# Remodelling a nanobody against a HicA family toxin

The target was a type II toxin-antitoxin system HicA family toxin from Actinomycetes, possibly a single domain of it.

Target sequence: MTRNQEILKKLRKAARSAGCSFEFSRSGGSHDIYDLDGVMIVIPRHREINELTTLSIYKAAESKLGKKWWR

Starting nanobody (VHH) sequence: EVQLVESGGGLVQAGGFLRLSCELRGSISEITINAWFRQAPGKEREFVAGMAAGTIYSEFVKGRFTISRDNAKSTVYLQMSSLKPEDTAIYFCARIGVDVDLSDAEIDGYWGRGTQVTVSS

Predicted starting complex, target first:
């Protein structure tokens, strides 16, 4: 399990390093949507997120942050 | 009432192709990841492919299988190519909540009944 705040922290840090914007866009029912330089990133609001979902979020950001950027 | 209905399994020669489908009937209110798992006789169920914001593949199938979805049809697909005898298994589709612990012996979620894939040499 990975904490929601760790996912956001990792995305913000990597976006800064890559020169990409990472900005809150809107809320949904159980998730928030962020804009990563034009790519929509869906972040569940749950406190802890399973490893498949976490990895899926990181892979969605690869086009802007680089292959395997979270490692 | 939620039902996942798999189709597309069958017998195929090594090197062949199959396309599995998983139709969601009903609606799921919680946020989930779409996943395919497989289980060969005498083995534990193992992850094959998953999709939420991005796509994830196990190392044994990476490059040969592609997960995709058609939201208008509420259907998730697994396109299988370059099939090998070791891919022989029952394939299950699933919708798993984002906060479900995947280390449990029984992974909570919505599961299909499975579809048999048999790859002959």
């Amino acid at each position: 399990m990975t904490r929601n705040q760790e996912i956001l922290k990792k995305l913000r840090k990597a976006a800064r390093s890559a020169g990409c914007s990472f900005e809150f866009s809107r809320s949904g029912g159980s998730h928030d949507i962020y804009d990563l330089d034009g790519v929509m990133i869906v972040i569940p609001r749950h406190r802890e997120i399973n490893e498949l979902t976490t990895l899926s979020i990181y892979k969605a950001a690869e086009s802007k942050l680089g292959k395997k950027w979270w490692r | 009432e939620v039902q996942l209905v798999e189709s597309g399994g069958g017998l195929v020669q090594a090197g062949g192709f199959l396309r599995l489908s998983c139709e969601l009937r009903g609606s799921i209110s919680e946020i989930t990841i779409n996943a395919w798992f497989r289980q060969a006789p005498g083995k534990e169920r193992e992850f094959v492919a998953g999709m939420a914001a991005g796509t994830i593949y196990s190392e044994f199938v990476k490059g040969r299988f592609t997960i995709s979805r058609d939201n208008a049809k509420s259907t998730v697909y697994l396109q299988m190519s370059s099939l090998k005898p070791e891919d022989t298994a029952i394939y299950f589709c699933a919708r798993i909540g984002v906060d479900v612990d995947l280390s449990d012996a029984e992974i909570d979620g919505y599961w299909g009944r499975g579809t048999q894939v048999t790859v002959s040499s």

All structures and binding outcomes described here came from computation rather than experiment. Residues are numbered sequentially along each chain, not by an antibody scheme.

The site centred on a target helix carrying Leu52, Thr53, Leu55 and Ser56, beside a loop with His46 and Asn50 and a strand with Pro44. The nanobody's CDR2 lay against the helix and CDR3 followed the loop, with support from CDR1 and framework Phe47.

Each step changed the incumbent, the best design so far. Below, target residues are marked as such; all others are the binder's.

## Step 1: Ala53→Ser and Asp99→Asn

In CDR2, the backbone of Ala53 hydrogen-bonded to target Ser56, while Asp99 in CDR3 rested against target His46. Changing them to serine and asparagine was expected to hurt badly. The variant could not be placed reliably, leaving no contacts to explain why, and the starting design stayed.

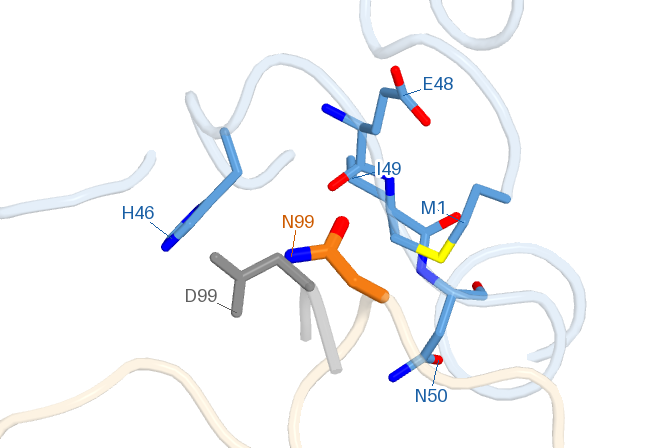
Asp99→Asn, overlaid on the earlier pose, with the old side chain gray, the new one orange, and target Met1, His46, Glu48, Ile49 and Asn50 blue. Here and below, any dashes link polar atoms that lie close in one sampled model; only those that persist from model to model count as bonds in the text.

## Step 2: Ala53→Gln and Gly97→Pro

Both original residues made only backbone hydrogen bonds, Ala53 to target Ser56 and CDR3's Gly97 to target Asn50. With glutamine and proline, the modelled interaction got much stronger, and both were carried forward.

Gln53 hydrogen-bonded to the backbone of target Met40 and Val42 and lay against target Ile41, Val42 and Ala60. Both earlier bonds survived, and Ile31 and Asp101 now reached target Ser30 and Met1, respectively. The long amide side chain probably suited the strand's available backbone groups, and proline may have stiffened CDR3, but their contributions were not separated.

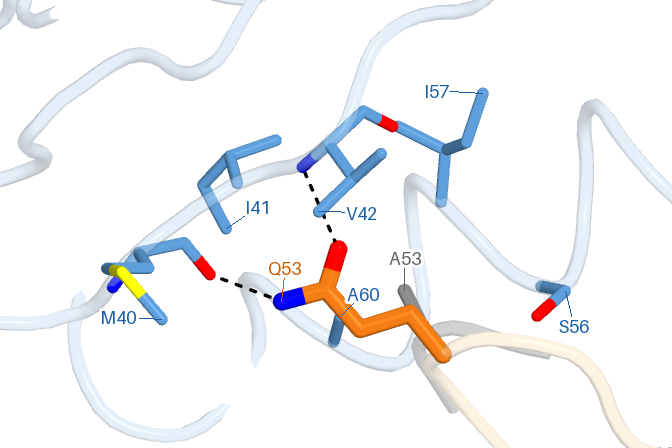
Ala53→Gln among target Met40, Ile41, Val42, Ser56, Ile57 and Ala60.

## Step 3: Asp101→Tyr

Tyrosine replaced Asp101, the CDR3 residue touching target Met1. The modelled interaction became far weaker, so aspartate stayed. Tyr101 touched the same methionine; the ring may have been too bulky here, but the contacts did not explain the loss.

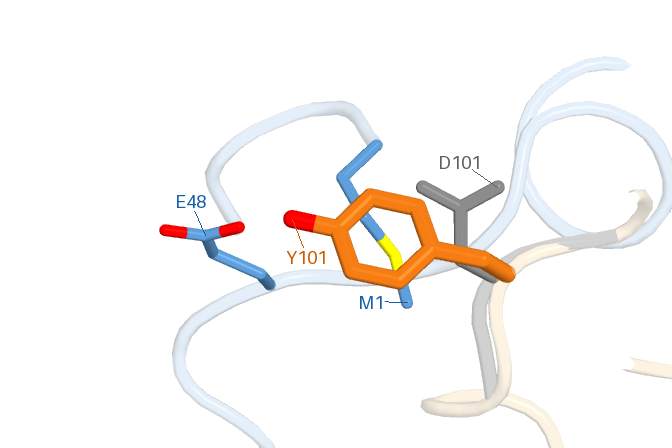
Asp101→Tyr beside target Met1 and Glu48.

## Step 4: Val100→Asn

Val100 in CDR3 held target Asn50 through a backbone hydrogen bond. Asparagine here was expected to hurt and was dropped. That bond persisted, but Gln53 lost its bond to target Met40, and Lys62 came near the like-charged target Lys68, suggesting an indirect cost through a shifted pose.

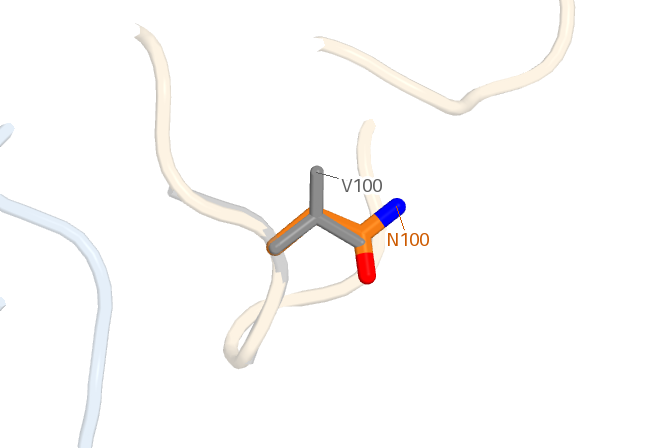
Val100→Asn, with no target residue near enough to draw.

## Step 5: Val98→Thr and Val100→Pro

Val98 nestled among target Pro44, His46 and Thr53, and both valines bonded to target Asn50 through their backbones. Threonine and proline made the modelled interaction much weaker, and the incumbent stood.

No dependable pose emerged. Threonine brings a hydroxyl into a packing position, while proline removes a backbone NH, so either could have disturbed the hold on the target loop.

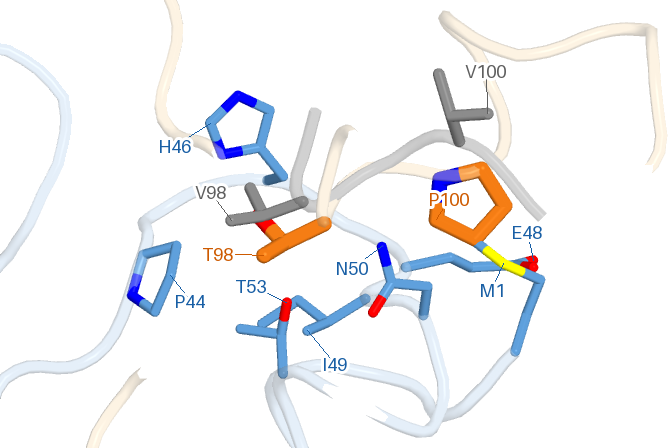
Val98→Thr and Val100→Pro, overlaid on the earlier pose near target Pro44, His46, Asn50 and Thr53.

## Step 6: Ala52→Gly

Ala52 in CDR2 made a backbone hydrogen bond to target Ser56. Removing its methyl group was expected to help, and Gly52 entered the incumbent. Glycine only grazed that serine, so the contacts did not account for the gain. Extra backbone freedom may have let CDR2 settle more comfortably.

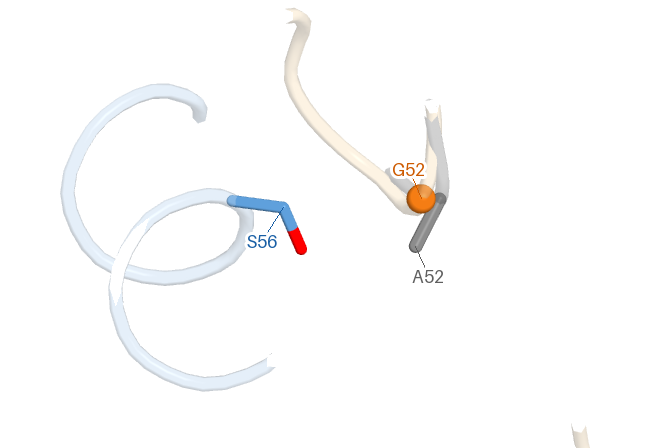
Ala52→Gly beside target Ser56.

## Step 7: Thr32→Tyr and Ile33→Leu

In CDR1, Thr32 had no lasting contact with the target, and Ile33 leaned on target Leu52. The modelled interaction weakened with tyrosine and leucine, and neither was kept.

Tyr32 found no steady partner, while Leu33 still met target Leu52. Contacts shifted elsewhere, with Gln53 parting from target Ile41 and Ala60, which may have contributed to the loss.

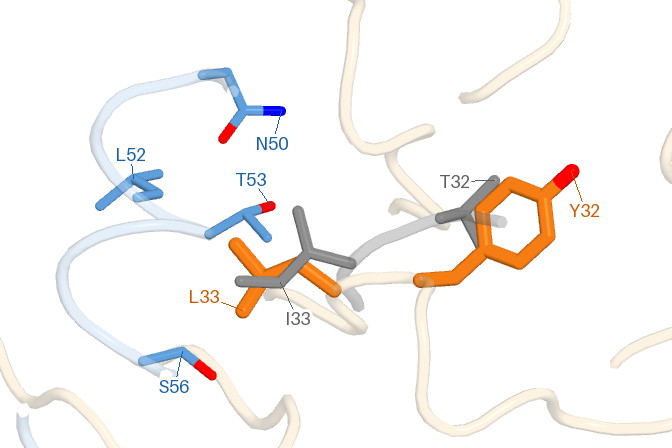
Thr32→Tyr and Ile33→Leu with target Asn50, Leu52, Thr53 and Ser56.

## Step 8: Asp99→Gln

Asp99, lying against target His46, became glutamine. The modelled interaction was essentially unchanged, and the incumbent kept aspartate. Gln99 made the same contact, suggesting that a negative charge was not essential here.

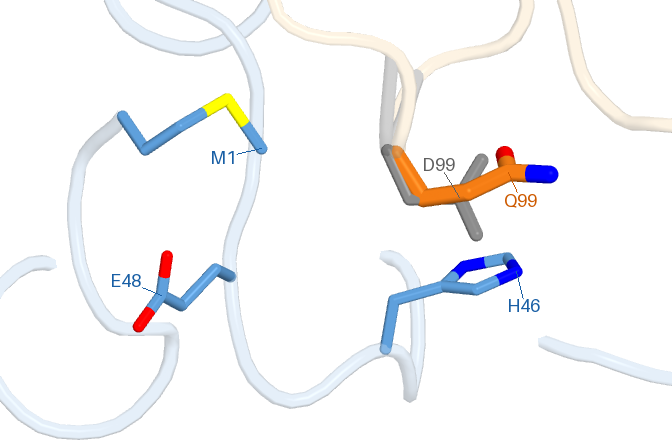
Asp99→Gln near target Met1, His46 and Glu48.

## Step 9: Ile96→Thr and Val100→Thr

Ile96 in CDR3 only brushed target Asn50 and Leu52, and the Val100 backbone bonded to target Asn50. Threonine at both positions was expected to hurt greatly, and the pair was discarded.

The pose was too uncertain to read. Threonine preserves branching but adds polarity, so these hydrophobic side chains may have helped shape CDR3 itself.

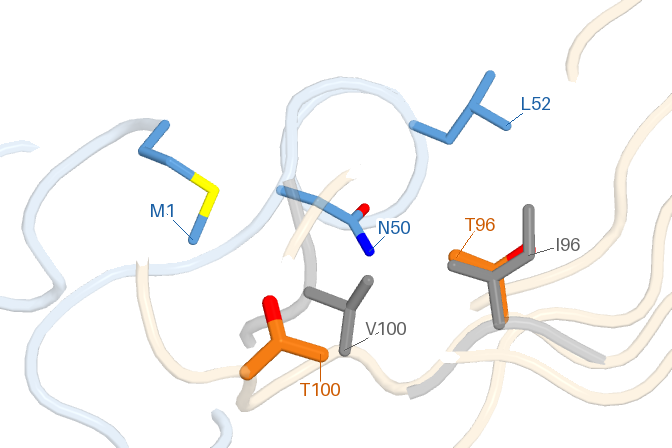
Ile96→Thr and Val100→Thr, overlaid on the earlier pose beside target Met1, Asn50 and Leu52.

## Step 10: Ile56→Glu and Asp101→Ser

Ile56 in CDR2 covered target Leu52, Leu55 and Ser56, while Asp101 touched target Met1. Glutamate and serine left the modelled interaction far weaker, and the incumbent held.

Glu56 formed a salt bridge with target Lys59 but gave up isoleucine's packing; Ser101 still touched target Met1. An exposed charge pair probably could not repay uncovering the leucines, although serine may have shared the blame.

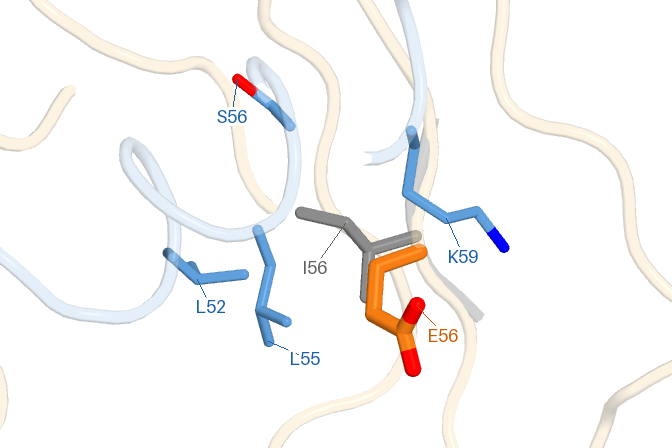
Ile56→Glu with target Leu52, Leu55, Ser56 and Lys59.

## Step 11: Gly54→Gln and Val100→Ile

Gly54 in CDR2 bonded backbone to backbone with target Ser56, and the Val100 backbone held target Asn50. Together, glutamine and isoleucine were expected to hurt, so both were set aside.

Ile100 kept its bond. Gln54 reached target Lys59 and Ala60 and still bonded to target Ser56, but no longer main chain to main chain. A side chain here may have prevented close approach to the helix.

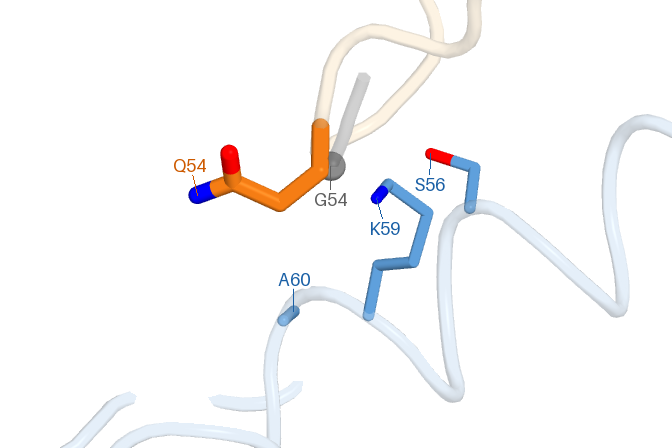
Gly54→Gln beside target Ser56, Lys59 and Ala60.

## Step 12: Gly52→Ala and Gln53→Leu

Gly52 skimmed target Ser56, while Gln53 touched target Ile41, Val42 and Ala60 and bonded to that valine's backbone. With alanine and leucine the modelled interaction got weaker, and the incumbent remained.

Leu53 preserved the packing, and both new residues made backbone bonds to target Ser56, but the bond to the strand disappeared. That loss may have mattered, though reversing step 6 could also explain the result.

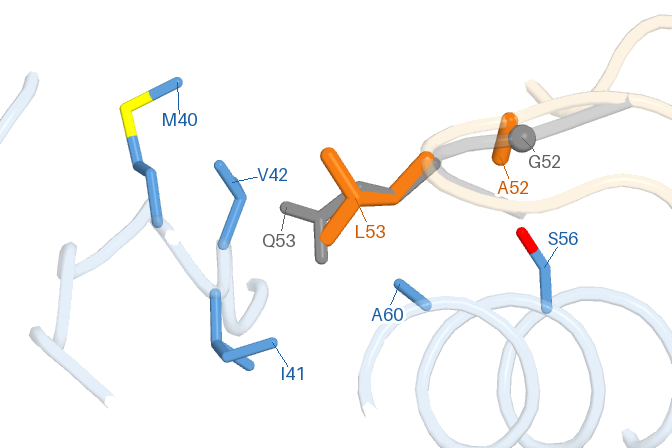
Gly52→Ala and Gln53→Leu with target Met40, Ile41, Val42, Ser56 and Ala60.

## Step 13: Thr55→Phe

Thr55 in CDR2 made only glancing contact with target Lys59. Phenylalanine was expected neither to help nor to hurt and was not adopted. Its ring hardly met that lysine either, suggesting a position at the margin of the interface.

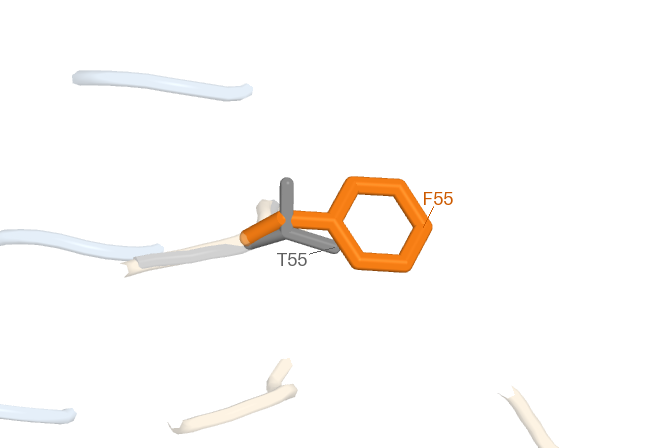
Thr55→Phe, with no target residue close enough to show.

## Step 14: Gly52→Phe and Asp101→Pro

Gly52 scarcely reached target Ser56, and Asp101 lay against target Met1. Phenylalanine and proline strengthened the modelled interaction, and this variant became the incumbent.

Phe52 fitted against target Val42, Pro44, Thr53 and Ile57, with a backbone bond to target Ser56. Pro101 retained the methionine contact, and Ile31 picked up target His31. The ring plausibly filled a largely hydrophobic patch between strand and helix that neither alanine nor glycine could reach, though proline may also have contributed.

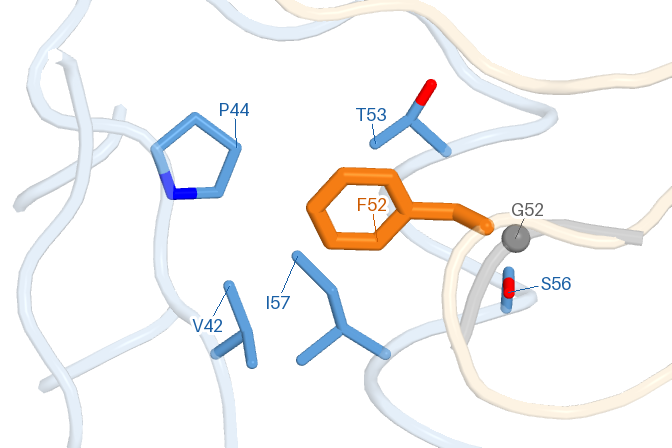
Gly52→Phe among target Val42, Pro44, Thr53, Ser56 and Ile57.

## Step 15: Gly54→Ser and Pro97→Leu

Gly54 and Pro97 made backbone bonds to target Ser56 and Asn50, respectively. Exchanging them for serine and leucine was expected to hurt, and neither change advanced.

Leu97 kept its bond. Ser54 touched target Lys59 and formed new hydrogen bonds to target Ser56, but lost the one joining the two backbones. Glycine's close fit or proline's rigidity may have been worth more than the added bonds.

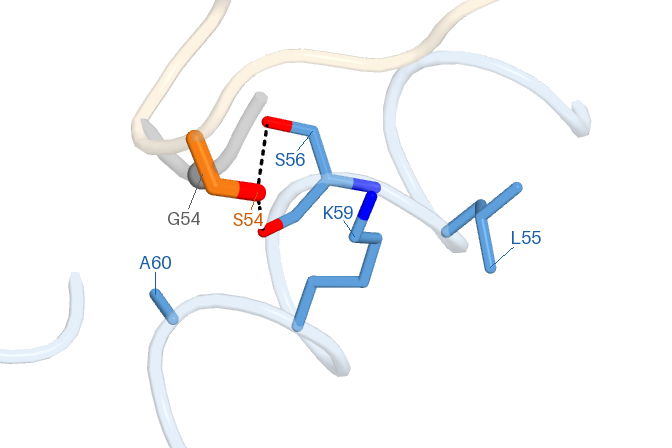
Gly54→Ser near target Leu55, Ser56, Lys59 and Ala60.

## Step 16: Thr55→Val and Ile56→Leu

Thr55 brushed target Lys59, and Ile56 sat on target Leu52, Leu55 and Ser56. Valine and leucine left the modelled interaction about level, so the incumbent stayed. Val55 remained peripheral, while Leu56 covered the same patch plus target Lys59, suggesting that a similar aliphatic side chain could serve.

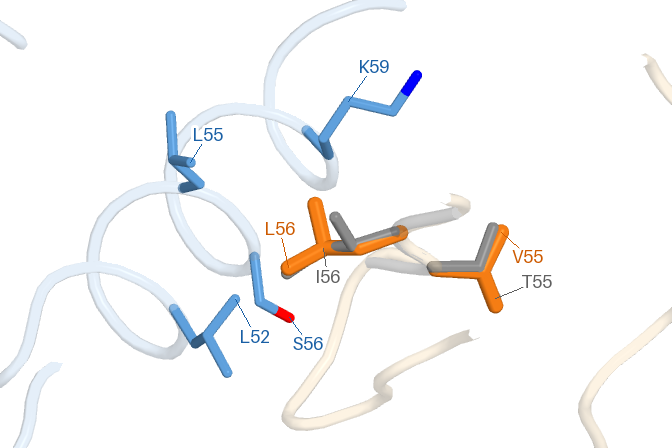
Thr55→Val and Ile56→Leu with target Leu52, Leu55, Ser56 and Lys59.

## Step 17: Phe52→Thr

Threonine replaced Phe52, whose ring contacted target Val42, Pro44, Thr53 and Ile57. The modelled interaction got weaker, and phenylalanine was retained.

Thr52 engaged only target Ser56, adding a side-chain hydrogen bond but vacating the hydrophobic patch. This lone change supported the inference that the ring's packing mattered in its own right.

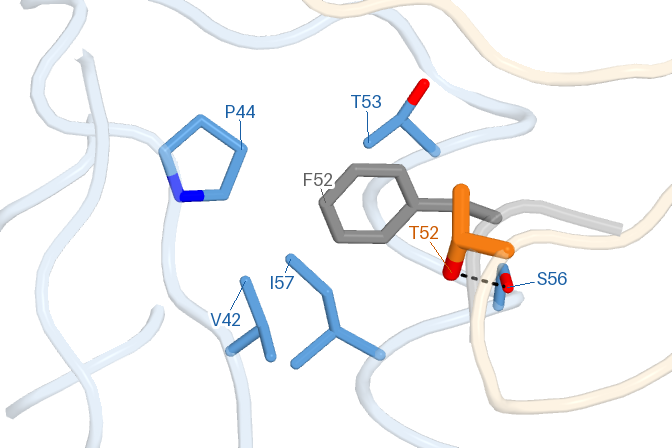
Phe52→Thr among target Val42, Pro44, Thr53, Ser56 and Ile57.

## Step 18: Ile56→Arg and Leu102→Ser

Ile56 and CDR3's Leu102 both pressed on target Leu52; the former also met target Leu55 and Ser56, the latter target Asn50. Arginine and serine were expected to hurt severely and were rejected.

Arg56 touched only target Leu55, Ser102 made faint contacts, and Gln53 and Gly54 lost hydrogen bonds. Stripping the hydrophobic cover from target Leu52 was a likely cause.

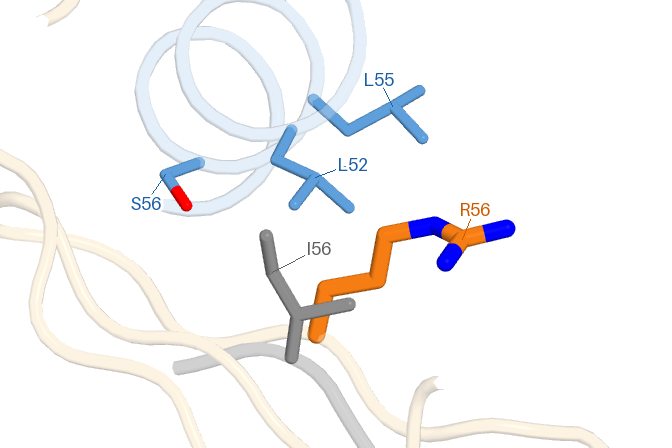
Ile56→Arg beside target Leu52, Leu55 and Ser56.

## Step 19: Gly54→Asp and Thr55→Tyr

Gly54 bonded to the backbone of target Ser56, and Thr55 just reached target Lys59. Aspartate and tyrosine weakened the modelled interaction, leaving the incumbent in place.

Tyr55 stayed marginal. Asp54 met target Lys59 and Ala60 but, like glutamine and serine before it, lost the bond between backbones. The pattern suggested a preference for glycine, although position 54 was never changed alone.

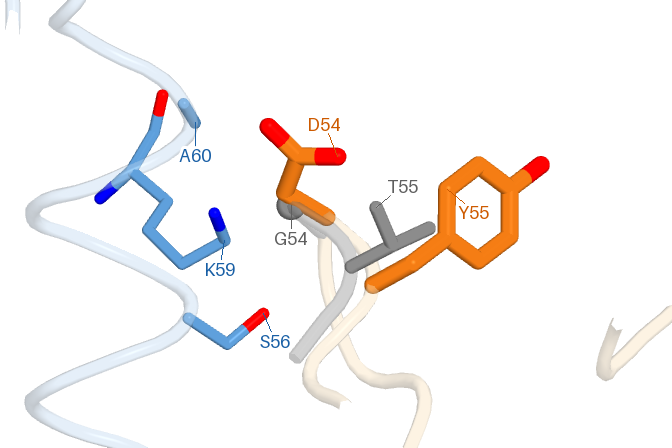
Gly54→Asp and Thr55→Tyr near target Ser56, Lys59 and Ala60.

## The resulting design: Ala52→Phe, Ala53→Gln, Gly97→Pro and Asp101→Pro

The best design came from step 14. Its interface was confidently predicted, and its modelled interaction was far stronger than the starting nanobody's.

Final sequence: EVQLVESGGGLVQAGGFLRLSCELRGSISEITINAWFRQAPGKEREFVAGMFQGTIYSEFVKGRFTISRDNAKSTVYLQMSSLKPEDTAIYFCARIPVDVPLSDAEIDGYWGRGTQVTVSS

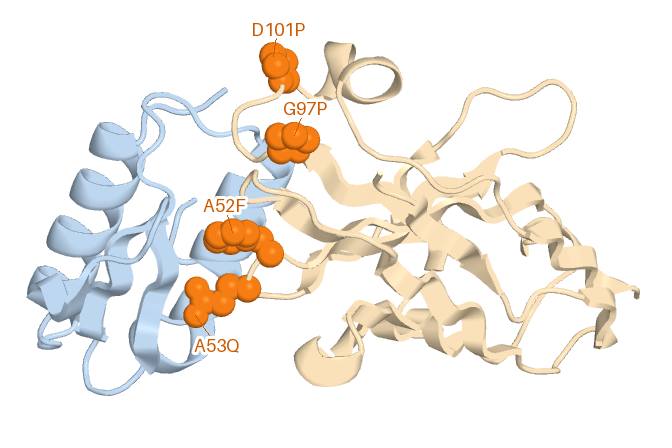
The final complex, with the target pale blue, the binder pale orange and side chains that differ from the start as orange spheres.

## What this target wants from a binder

In CDR2, the predictions favored a large hydrophobic ring at position 52, against target Val42, Pro44, Thr53 and Ile57. They also favored designs with glutamine at 53, bonding to the target strand, and glycine at 54, close against target Ser56. Position 56 suited isoleucine or leucine, which joined Ile33, Phe47 and Leu102 around target Leu52.

In CDR3, the favored designs held target Asn50 through the backbones of Pro97, Val98 and Val100, with Val98 also supplying hydrophobic packing. Prolines at 97 and 101 accompanied predicted gains, though neither was tested alone. Position 55 tolerated phenylalanine or valine, and 99 tolerated glutamine, without benefit.

The predictions argued against tyrosine at 101, asparagine at 100 and threonine in place of Phe52. Paired changes also cautioned against charge at 56, side chains at 54, and polar replacements at 96, 98 or 102. New hydrogen bonds or salt bridges were not expected to help where they came at the cost of hydrophobic packing.